Student: The binder covers a broad, mostly helical surface, with adjoining loops, on a helix-turn-helix domain protein from Mucisphaera calidilacus.

The target is: MSLAQWASGVTMSAADGRERFPVPRQIVTELDLNEFLAVAEDLTTRRHLNANLRRYLSTISILIVEYQQREGYLSKHTATGVEALKLLKQSNHLTQQDLAEILQTSRSNVGRILTQKGRITADHARRLADHFQLRADLFLE

The starting design, a 67-residue minibinder, is: SEEKAERKRMFAYMLGYFGPEEVRELYREFLRENGIDPDEVEYSEELFEEFVAFLFEKYLERNGYIQ

Here is the predicted structure of the unmutated complex.
Amino acid sequence: MSLAQWASGVTMSAADGRERFPVPRQIVTELDLNEFLAVAEDLTTRRHLNANLRRYLSTISILIVEYQQREGYLSKHTATGVEALKLLKQSNHLTQQDLAEILQTSRSNVGRILTQKGRITADHARRLADHFQLRADLFLE
Amino acid sequence: SEEKAERKRMFAYMLGYFGPEEVRELYREFLRENGIDPDEVEYSEELFEEFVAFLFEKYLERNGYIQ
Repeated sequence: MSLAQWASGVTMSAADGRERFPVPRQIVTELDLNEFLAVAEDLTTRRHLNANLRRYLSTISILIVEYQQREGYLSKHTATGVEALKLLKQSNHLTQQDLAEILQTSRSNVGRILTQKGRITADHARRLADHFQLRADLFLE
Repeated sequence: SEEKAERKRMFAYMLGYFGPEEVRELYREFLRENGIDPDEVEYSEELFEEFVAFLFEKYLERNGYIQ
């Protein structure tokens, strides 16, 4: 293994228009995670990947998963209620006023809920579930 | 930013849940559903945020949160 492989990353070589990627390693810090996630984002959105890049993406994905399991970012039961609500607002192109009407509350209270300064009540969760045809427990802790 | 960090953590979770090959297939599906030509698409952070939201919707569907 050359010094360049240790210092600069390799796997795909920098020669002849080949690309350089970080040497796969255990993810220990958030900075490590961010580095490998940026690469995964890039490779995920490419039109075409050759077999070597597909294997590389698979390898770093395993490392990313290992870190996520150690750090417990999302359990199988926890898309948080606020994260789910933000997703629904974005994907349905809703305004805060639209959410206020759905929840039967004020626009300012919606703003507090979305910034986690207010909570989603059981009544809010029921109204969201009825409107979006989702299970209400998605919105509750 | 905190929103950017949250998106990255969500993407990481989706990458582990679906696996990298299915995530790439879902990206192509996302582009089709939005009428975006994959040969002409220009990357943007906004597009990727919408893709992560799409992944989360598929996650909800597979895990039975959608009625």

Tutor: Its structures and binding outcomes are all computed, not measured. Substitutions are always in the binder, and the residues they contact are the target's.

Student: Glu50 and Glu57, in the third helix, graze Gln90 and Ser91 respectively. What happens to binding with Glu50Lys and Glu57His?

Tutor: It likely stays put, so we keep the starting design. Neither new residue holds a steady contact, suggesting these acids contribute little.

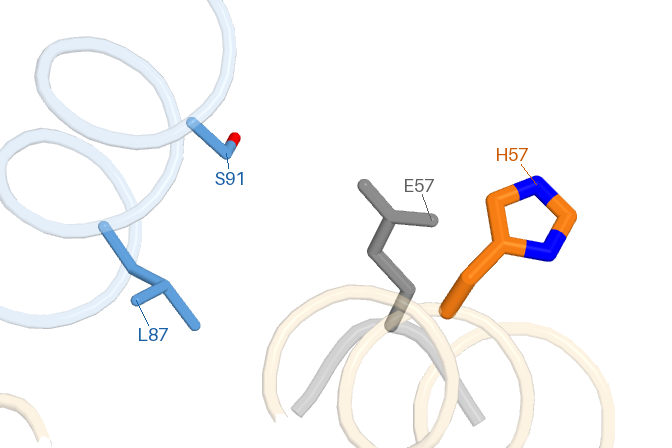
Glu57His near target Leu87 and Ser91, with the old side chain gray, the new one orange and target residues blue. The close-ups each come from a single predicted structure, whose polar contacts are dashed; the text counts only contacts that most of the models share.

Student: Second-helix Arg24 hydrogen-bonds to the backbone of Leu43, Thr44 and Arg46, while Ala53 meets Leu87 and Leu60 meets Leu138. Does the Arg24Glu, Ala53Val, Leu60Gln variant weaken or strengthen association?

Tutor: It is predicted to weaken it greatly. Glu24 pairs with Arg54 but cannot donate those hydrogen bonds, a plausible cost. Val53 shifts to Ser91, and polar Gln60 only skims the leucines.

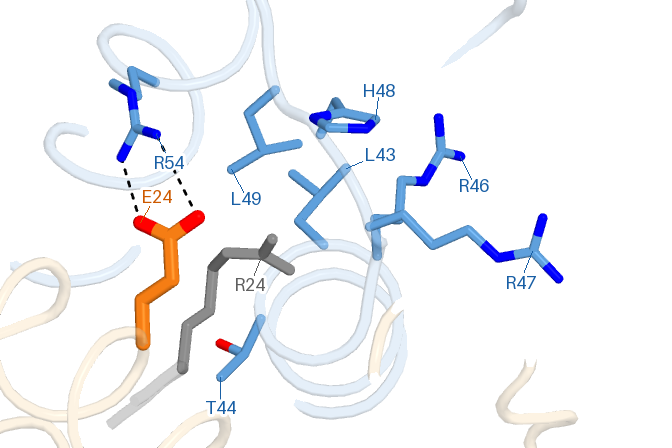
Arg24Glu with target Leu43, Thr44, Arg46 and Arg54.

Student: In the first helix, Tyr13 rests on Leu74 and Gly16 brushes Val65. How does Tyr13Trp with Gly16Lys fare?

Tutor: About equally in the model, so neither is kept. Trp13 moves to Thr80 and Lys16 lies against Val65, so there seems to be room without reward.

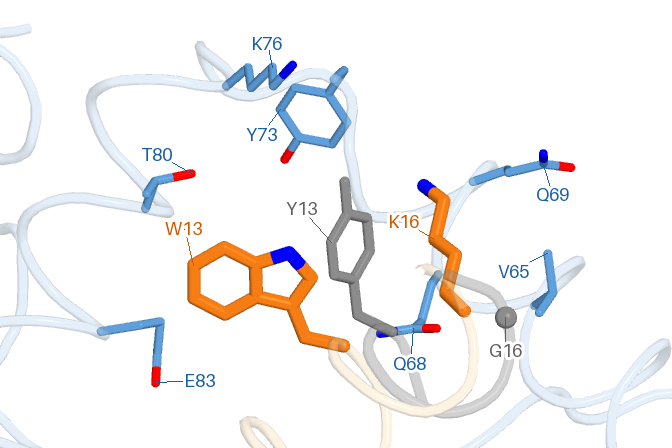
Tyr13Trp and Gly16Lys near target Val65 and Thr80.

Student: Pro20 sits against Leu57, Ser58 and Ser61, and loop residue Tyr43 hydrogen-bonds to Glu41. Should Pro20Lys and Tyr43Leu, together with Tyr13Trp, go into affinity maturation?

Tutor: No; they seem to undermine predicted binding. Trp13 meets His77, Lys20 loses Ser61, and Leu43 touches Thr45 but has no hydroxyl for Glu41. Since Trp13 was tolerated before, the other two are likelier causes.

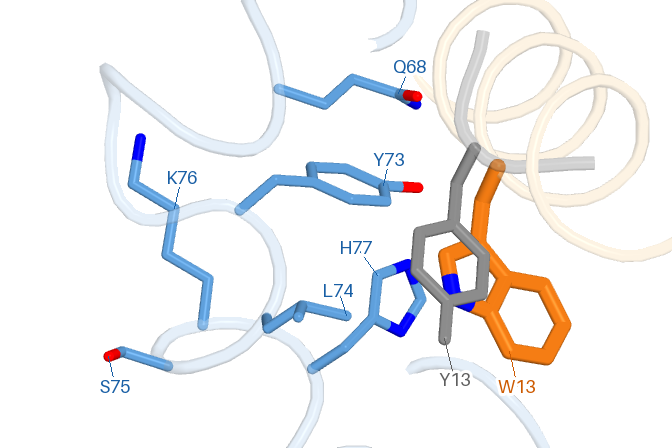
Tyr13Trp near target Leu74 and His77.

Student: Glu6 forms a salt bridge with Lys86, and Lys8 just reaches Asn34 and Leu37. What's the effect of Glu6Leu with Lys8Arg?

Tutor: Positive, as predicted, making this the best design so far. Leu6 nestles against Glu83, Lys86 and Leu87, and Arg8 settles onto Asn34 and Leu37. Closer packing may outweigh an exposed salt bridge, though neither substitution can be credited alone.

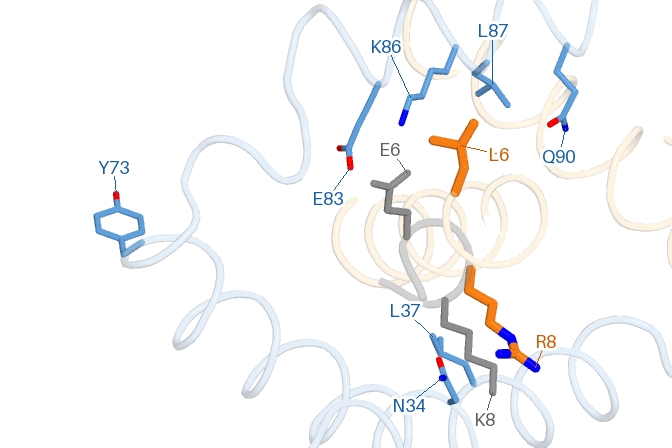
Glu6Leu and Lys8Arg with target Asn34, Leu37, Glu83, Lys86 and Leu87.

Student: In that design, Arg24 also bonds to Arg47's backbone, and Phe48 covers Glu41 and Thr45. What happens with Arg24Ser and Phe48Asn?

Tutor: Binding likely goes down. Ser24 retains only the backbone bond to Thr44, and Asn48 hardly reaches Glu41. Both are probably too short for these sites.

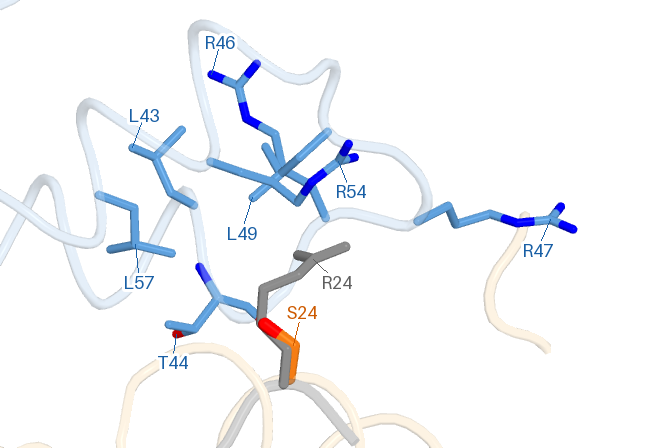
Arg24Ser with target Leu43, Thr44, Arg46 and Arg47.

Student: Leu15 lightly contacts Leu37, Ala40, Ser61 and Ile64, and Glu49 hydrogen-bonds to Gln90. Do Leu15Tyr, Arg24Ala and Glu49Asp together weaken or strengthen association?

Tutor: The model has it much weaker. Tyr15 fills its site and bonds to Ser61, but Ala24 and Asp49 lose their hydrogen bonds. Any benefit from tyrosine may be swamped by removing the arginine.

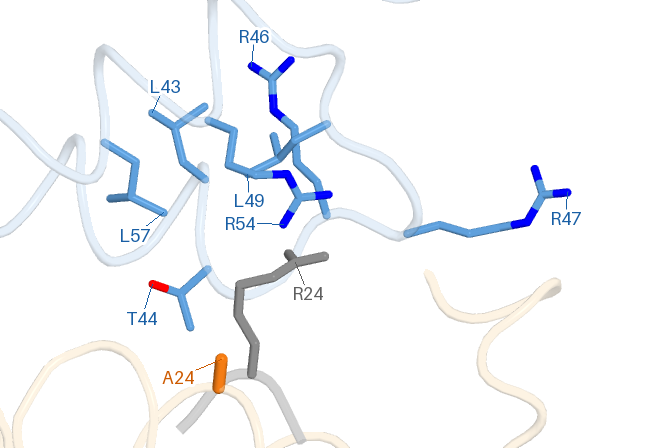
Arg24Ala with target Leu43, Thr44, Arg46 and Arg47.

Student: Val23, beside that backbone-binding arginine, brushes Thr44. How does Val23Tyr with Arg24Val compare with the best design so far?

Tutor: It is predicted to fare far worse. Tyr23 leans on Thr44, while Val24 merely skims Arg54 and Leu57. Extra packing apparently cannot replace the backbone bonds.

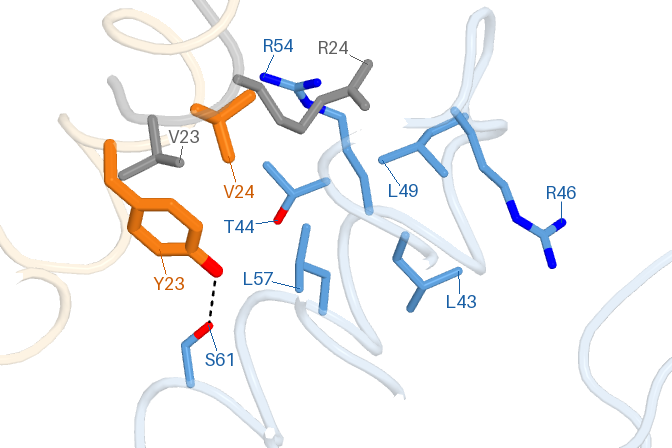
Arg24Val and Val23Tyr near target Thr44, Arg54 and Leu57.

Student: Glu21 forms a salt bridge with Arg54, and loop residue Asp39 with Arg47. Should Glu21Pro and Asp39Thr go forward?

Tutor: They are optional, as predicted binding seems unaffected, and we leave them out. Both bridges vanish, and Thr39 scarcely touches Arg47. Perhaps water competes well for these charges.

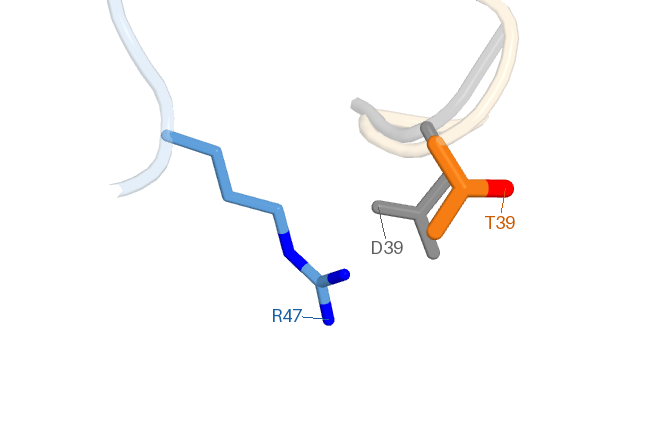
Asp39Thr beside target Arg47.

Student: Met10 touches Leu87. Tyr65, in the binder's tail, lies on Arg135 and Leu138 and makes a backbone-to-backbone bond with Arg135. What's the effect of Met10Leu with Tyr65Leu?

Tutor: Negative, by prediction. Leu10 keeps Leu87, but Leu65 only grazes Gln133 and Leu134, and the backbone bond disappears. The ring may hold the tail in position.

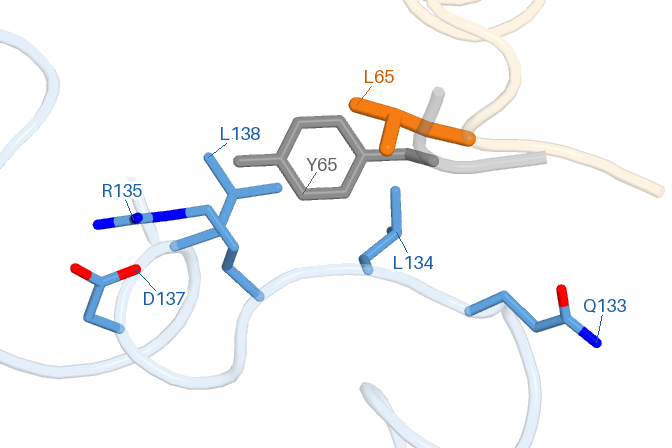
Tyr65Leu near target Gln133, Leu134, Arg135 and Leu138.

Student: Arg8 lies on Asn34 and Leu37, Arg24 holds the target backbone, and Tyr27 meets Thr45. What happens with Arg8Ile, Arg24Lys and Tyr27Phe?

Tutor: Binding likely falls sharply. Ile8 loses most of its contact, yet Phe27 keeps Thr45 and Lys24 keeps most backbone bonds. The contacts don't fully explain so large a drop, though lysine may imitate arginine's broad, flat end poorly.

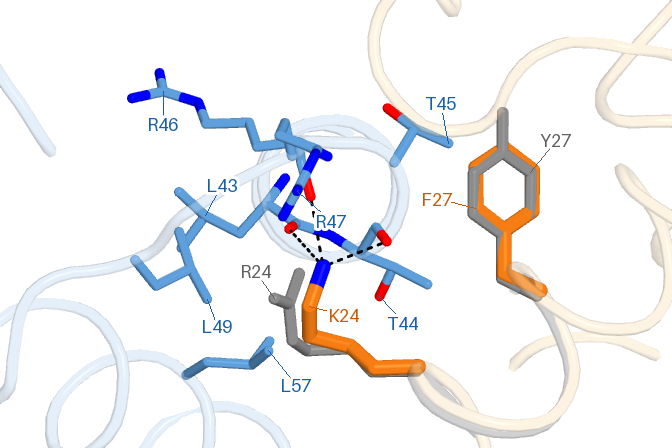
Arg24Lys and Tyr27Phe with target Leu43, Thr44, Thr45 and Arg46.

Student: Met10 meets Leu87, Phe48 covers Glu41 and Thr45, and Glu49 bonds to Gln90. Do Met10Phe, Phe48Met and Glu49Asn weaken or strengthen association?

Tutor: They are predicted to strengthen it, and this becomes the best design so far. Phe10 spans Thr78, Glu83 and Leu87, Met48 preserves the old contacts, and Asn49 gives up the hydrogen bond. The ring's wider coverage is a plausible reason, but it isn't tested alone.

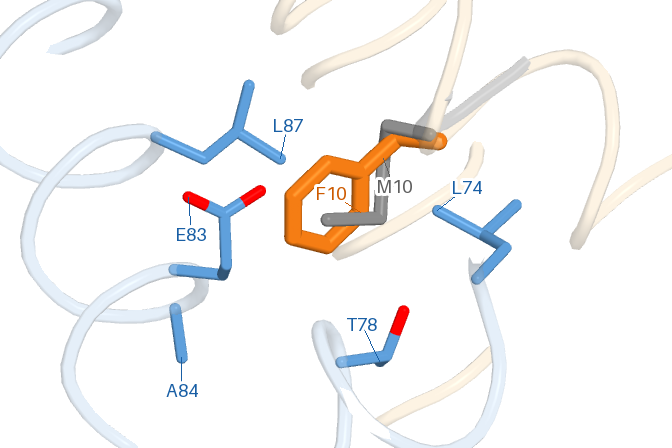
Met10Phe with target Thr78, Glu83 and Leu87.

Student: Glu3 now touches Gln90, while Arg24 and Tyr65 still bond to the target backbone. How does the Glu3Tyr, Arg24Phe, Tyr65Arg variant fare?

Tutor: Far worse, in the model. Tyr3 adds Lys86, and Phe24 contacts Thr44, His48 and Leu49 without hydrogen bonds. Arg65 makes only faint contact, perhaps repelled by Arg135. Attachments at both loops thus seem to suffer.

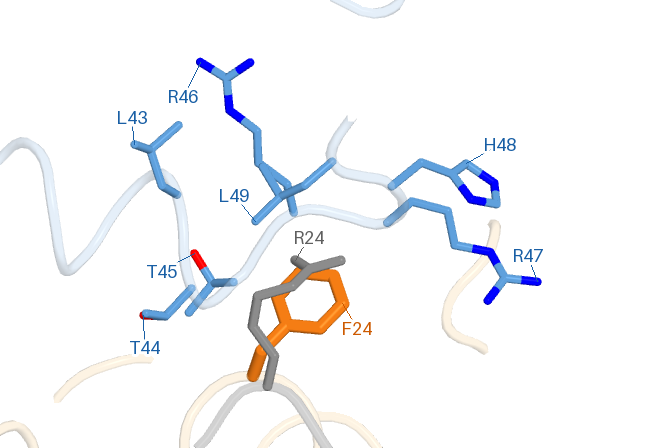
Arg24Phe with target Thr44, His48 and Leu49.

Student: Arg8 now lies along Leu37 and Ala38 and forms a salt bridge with Glu41, while Gly64's backbone bonds to Arg135. Should Arg8Met and Gly64Pro go forward?

Tutor: No; they appear to reduce modelled binding. Met8 keeps only Leu37, and Pro64 loses the bond. Losing the charge or stiffening the tail could each be responsible.

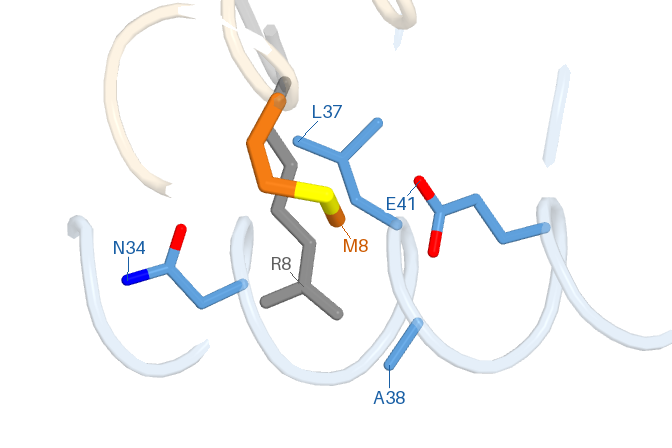
Arg8Met near target Leu37, Ala38 and Glu41.

Student: Phe10 spans Thr78, Glu83 and Leu87, and Tyr65 rests on Arg135 and Leu138. What's the effect of Phe10Leu with Tyr65Glu?

Tutor: Strongly negative, as computed. Leu10 shifts to Leu74, and Glu65 finds no steady partner despite the nearby arginine. Both sites may prefer a broad ring.

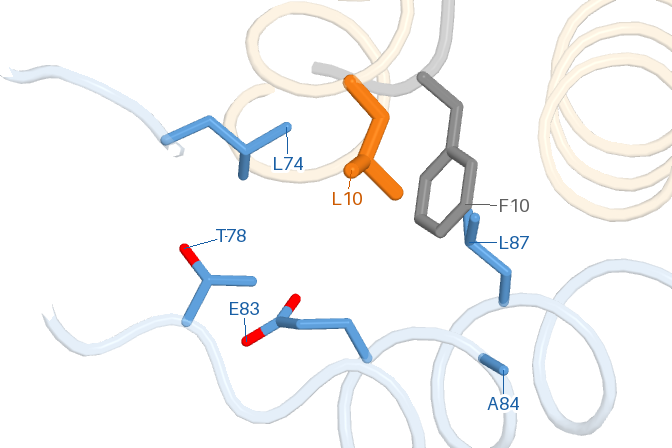
Phe10Leu near target Leu74, Thr78, Glu83 and Leu87.

Student: Leu60 meets Leu134 and Leu138, and Arg24 and Tyr65 have their backbone bonds. What happens with Arg24Tyr, Leu60Val and Tyr65Asp?

Tutor: Binding likely drops steeply. Tyr24 bonds to Arg47's backbone, and Val60 keeps Leu138 and gains a backbone bond to Arg135, but Asp65 detaches. These new bonds apparently cannot replace the original network.

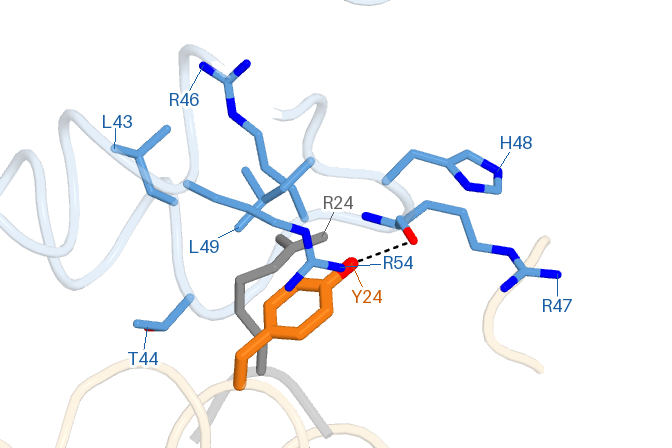
Arg24Tyr with target Thr44, Arg47 and Leu49.

Student: Glu3 touches Gln90, Arg9 lies on Tyr73 and Leu74 and pairs with Glu83, and Tyr65 contacts Arg135. Do Glu3His, Arg9Trp and Tyr65Asp weaken or strengthen association?

Tutor: They are expected to weaken it greatly, and the binder shifts position. His3 and Asp65 have no steady contacts, while Trp9 meets Gln68 and Tyr73 without the salt bridge. Loosening both ends of the chain may explain the movement.

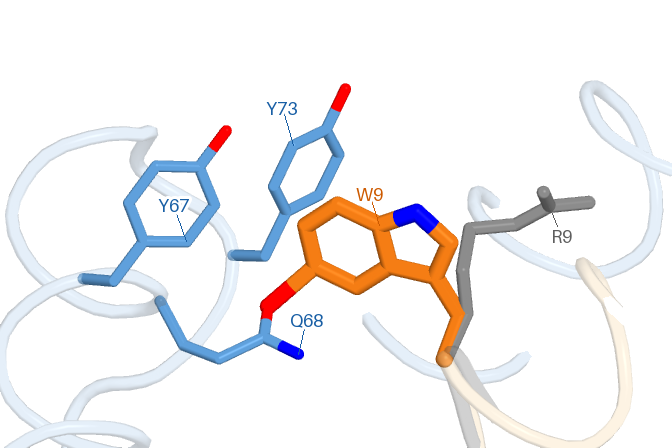
Arg9Trp near target Gln68 and Tyr73, with the old binder laid onto the new pose.

Student: Phe11 sits against Ala40, Glu41 and Thr44, and Gly16 brushes Val65. How does Phe11Trp with Gly16Glu fare?

Tutor: Far worse, by prediction. Trp11 loses Ala40, Glu16 meets Val65 and bonds to Gln69, and binder Arg8 loses its bridge to Glu41. Since lysine was tolerated at 16, size there seems an unlikely cause; the larger ring or the new negative charge may matter more.

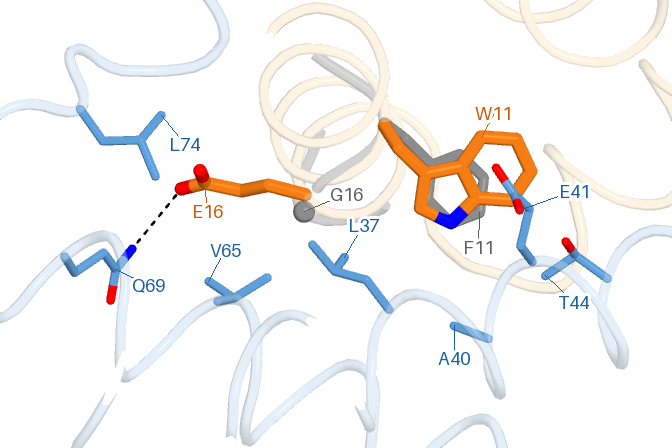
Phe11Trp and Gly16Glu near target Ala40, Glu41, Thr44, Val65 and Gln69.

Student: Which design is best overall?

Tutor: The one carrying Glu6Leu, Lys8Arg, Met10Phe, Phe48Met and Glu49Asn. Its predicted binding is far better than the start's, with a confidently modelled interface.

Its sequence is: SEEKALRRRFFAYMLGYFGPEEVRELYREFLRENGIDPDEVEYSEELMNEFVAFLFEKYLERNGYIQ

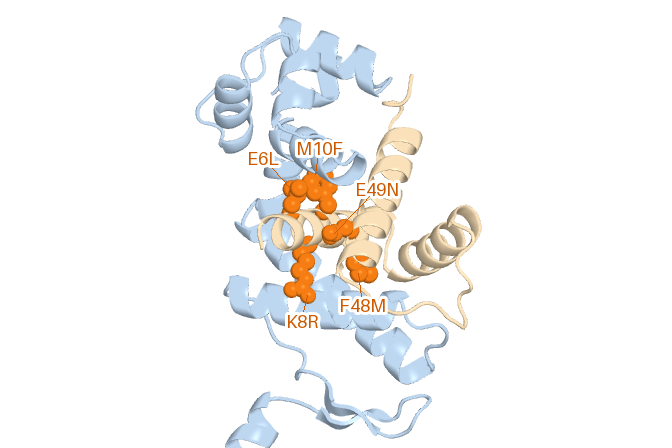
The final complex, with the target pale blue, the binder pale orange and side chains that differ from the start as orange spheres.

Student: What does this target want from a binder?

Tutor: The predictions favor Arg24 bonding to the backbone around target Leu43 to Arg46, and Tyr65 lying on target Arg135 and Leu138. Every variant replacing either fares worse, although other substitutions always come along.

In the binder's first helix, they favor nonpolar Leu6 and aromatic Phe10 around target Leu87, Phe11 against target Ala40 and Thr44, and Arg8 and Arg9 reaching target Glu41 and Glu83. Binder position 48 seems to suit a sizeable nonpolar side chain, whereas the acids at 21, 39, 50 and 57 look dispensable.

They argue against trading backbone hydrogen bonds for bulk, putting an acid at 65, or replacing Arg24 even with lysine, and they suggest caution with tryptophan at 11 and proline at 64.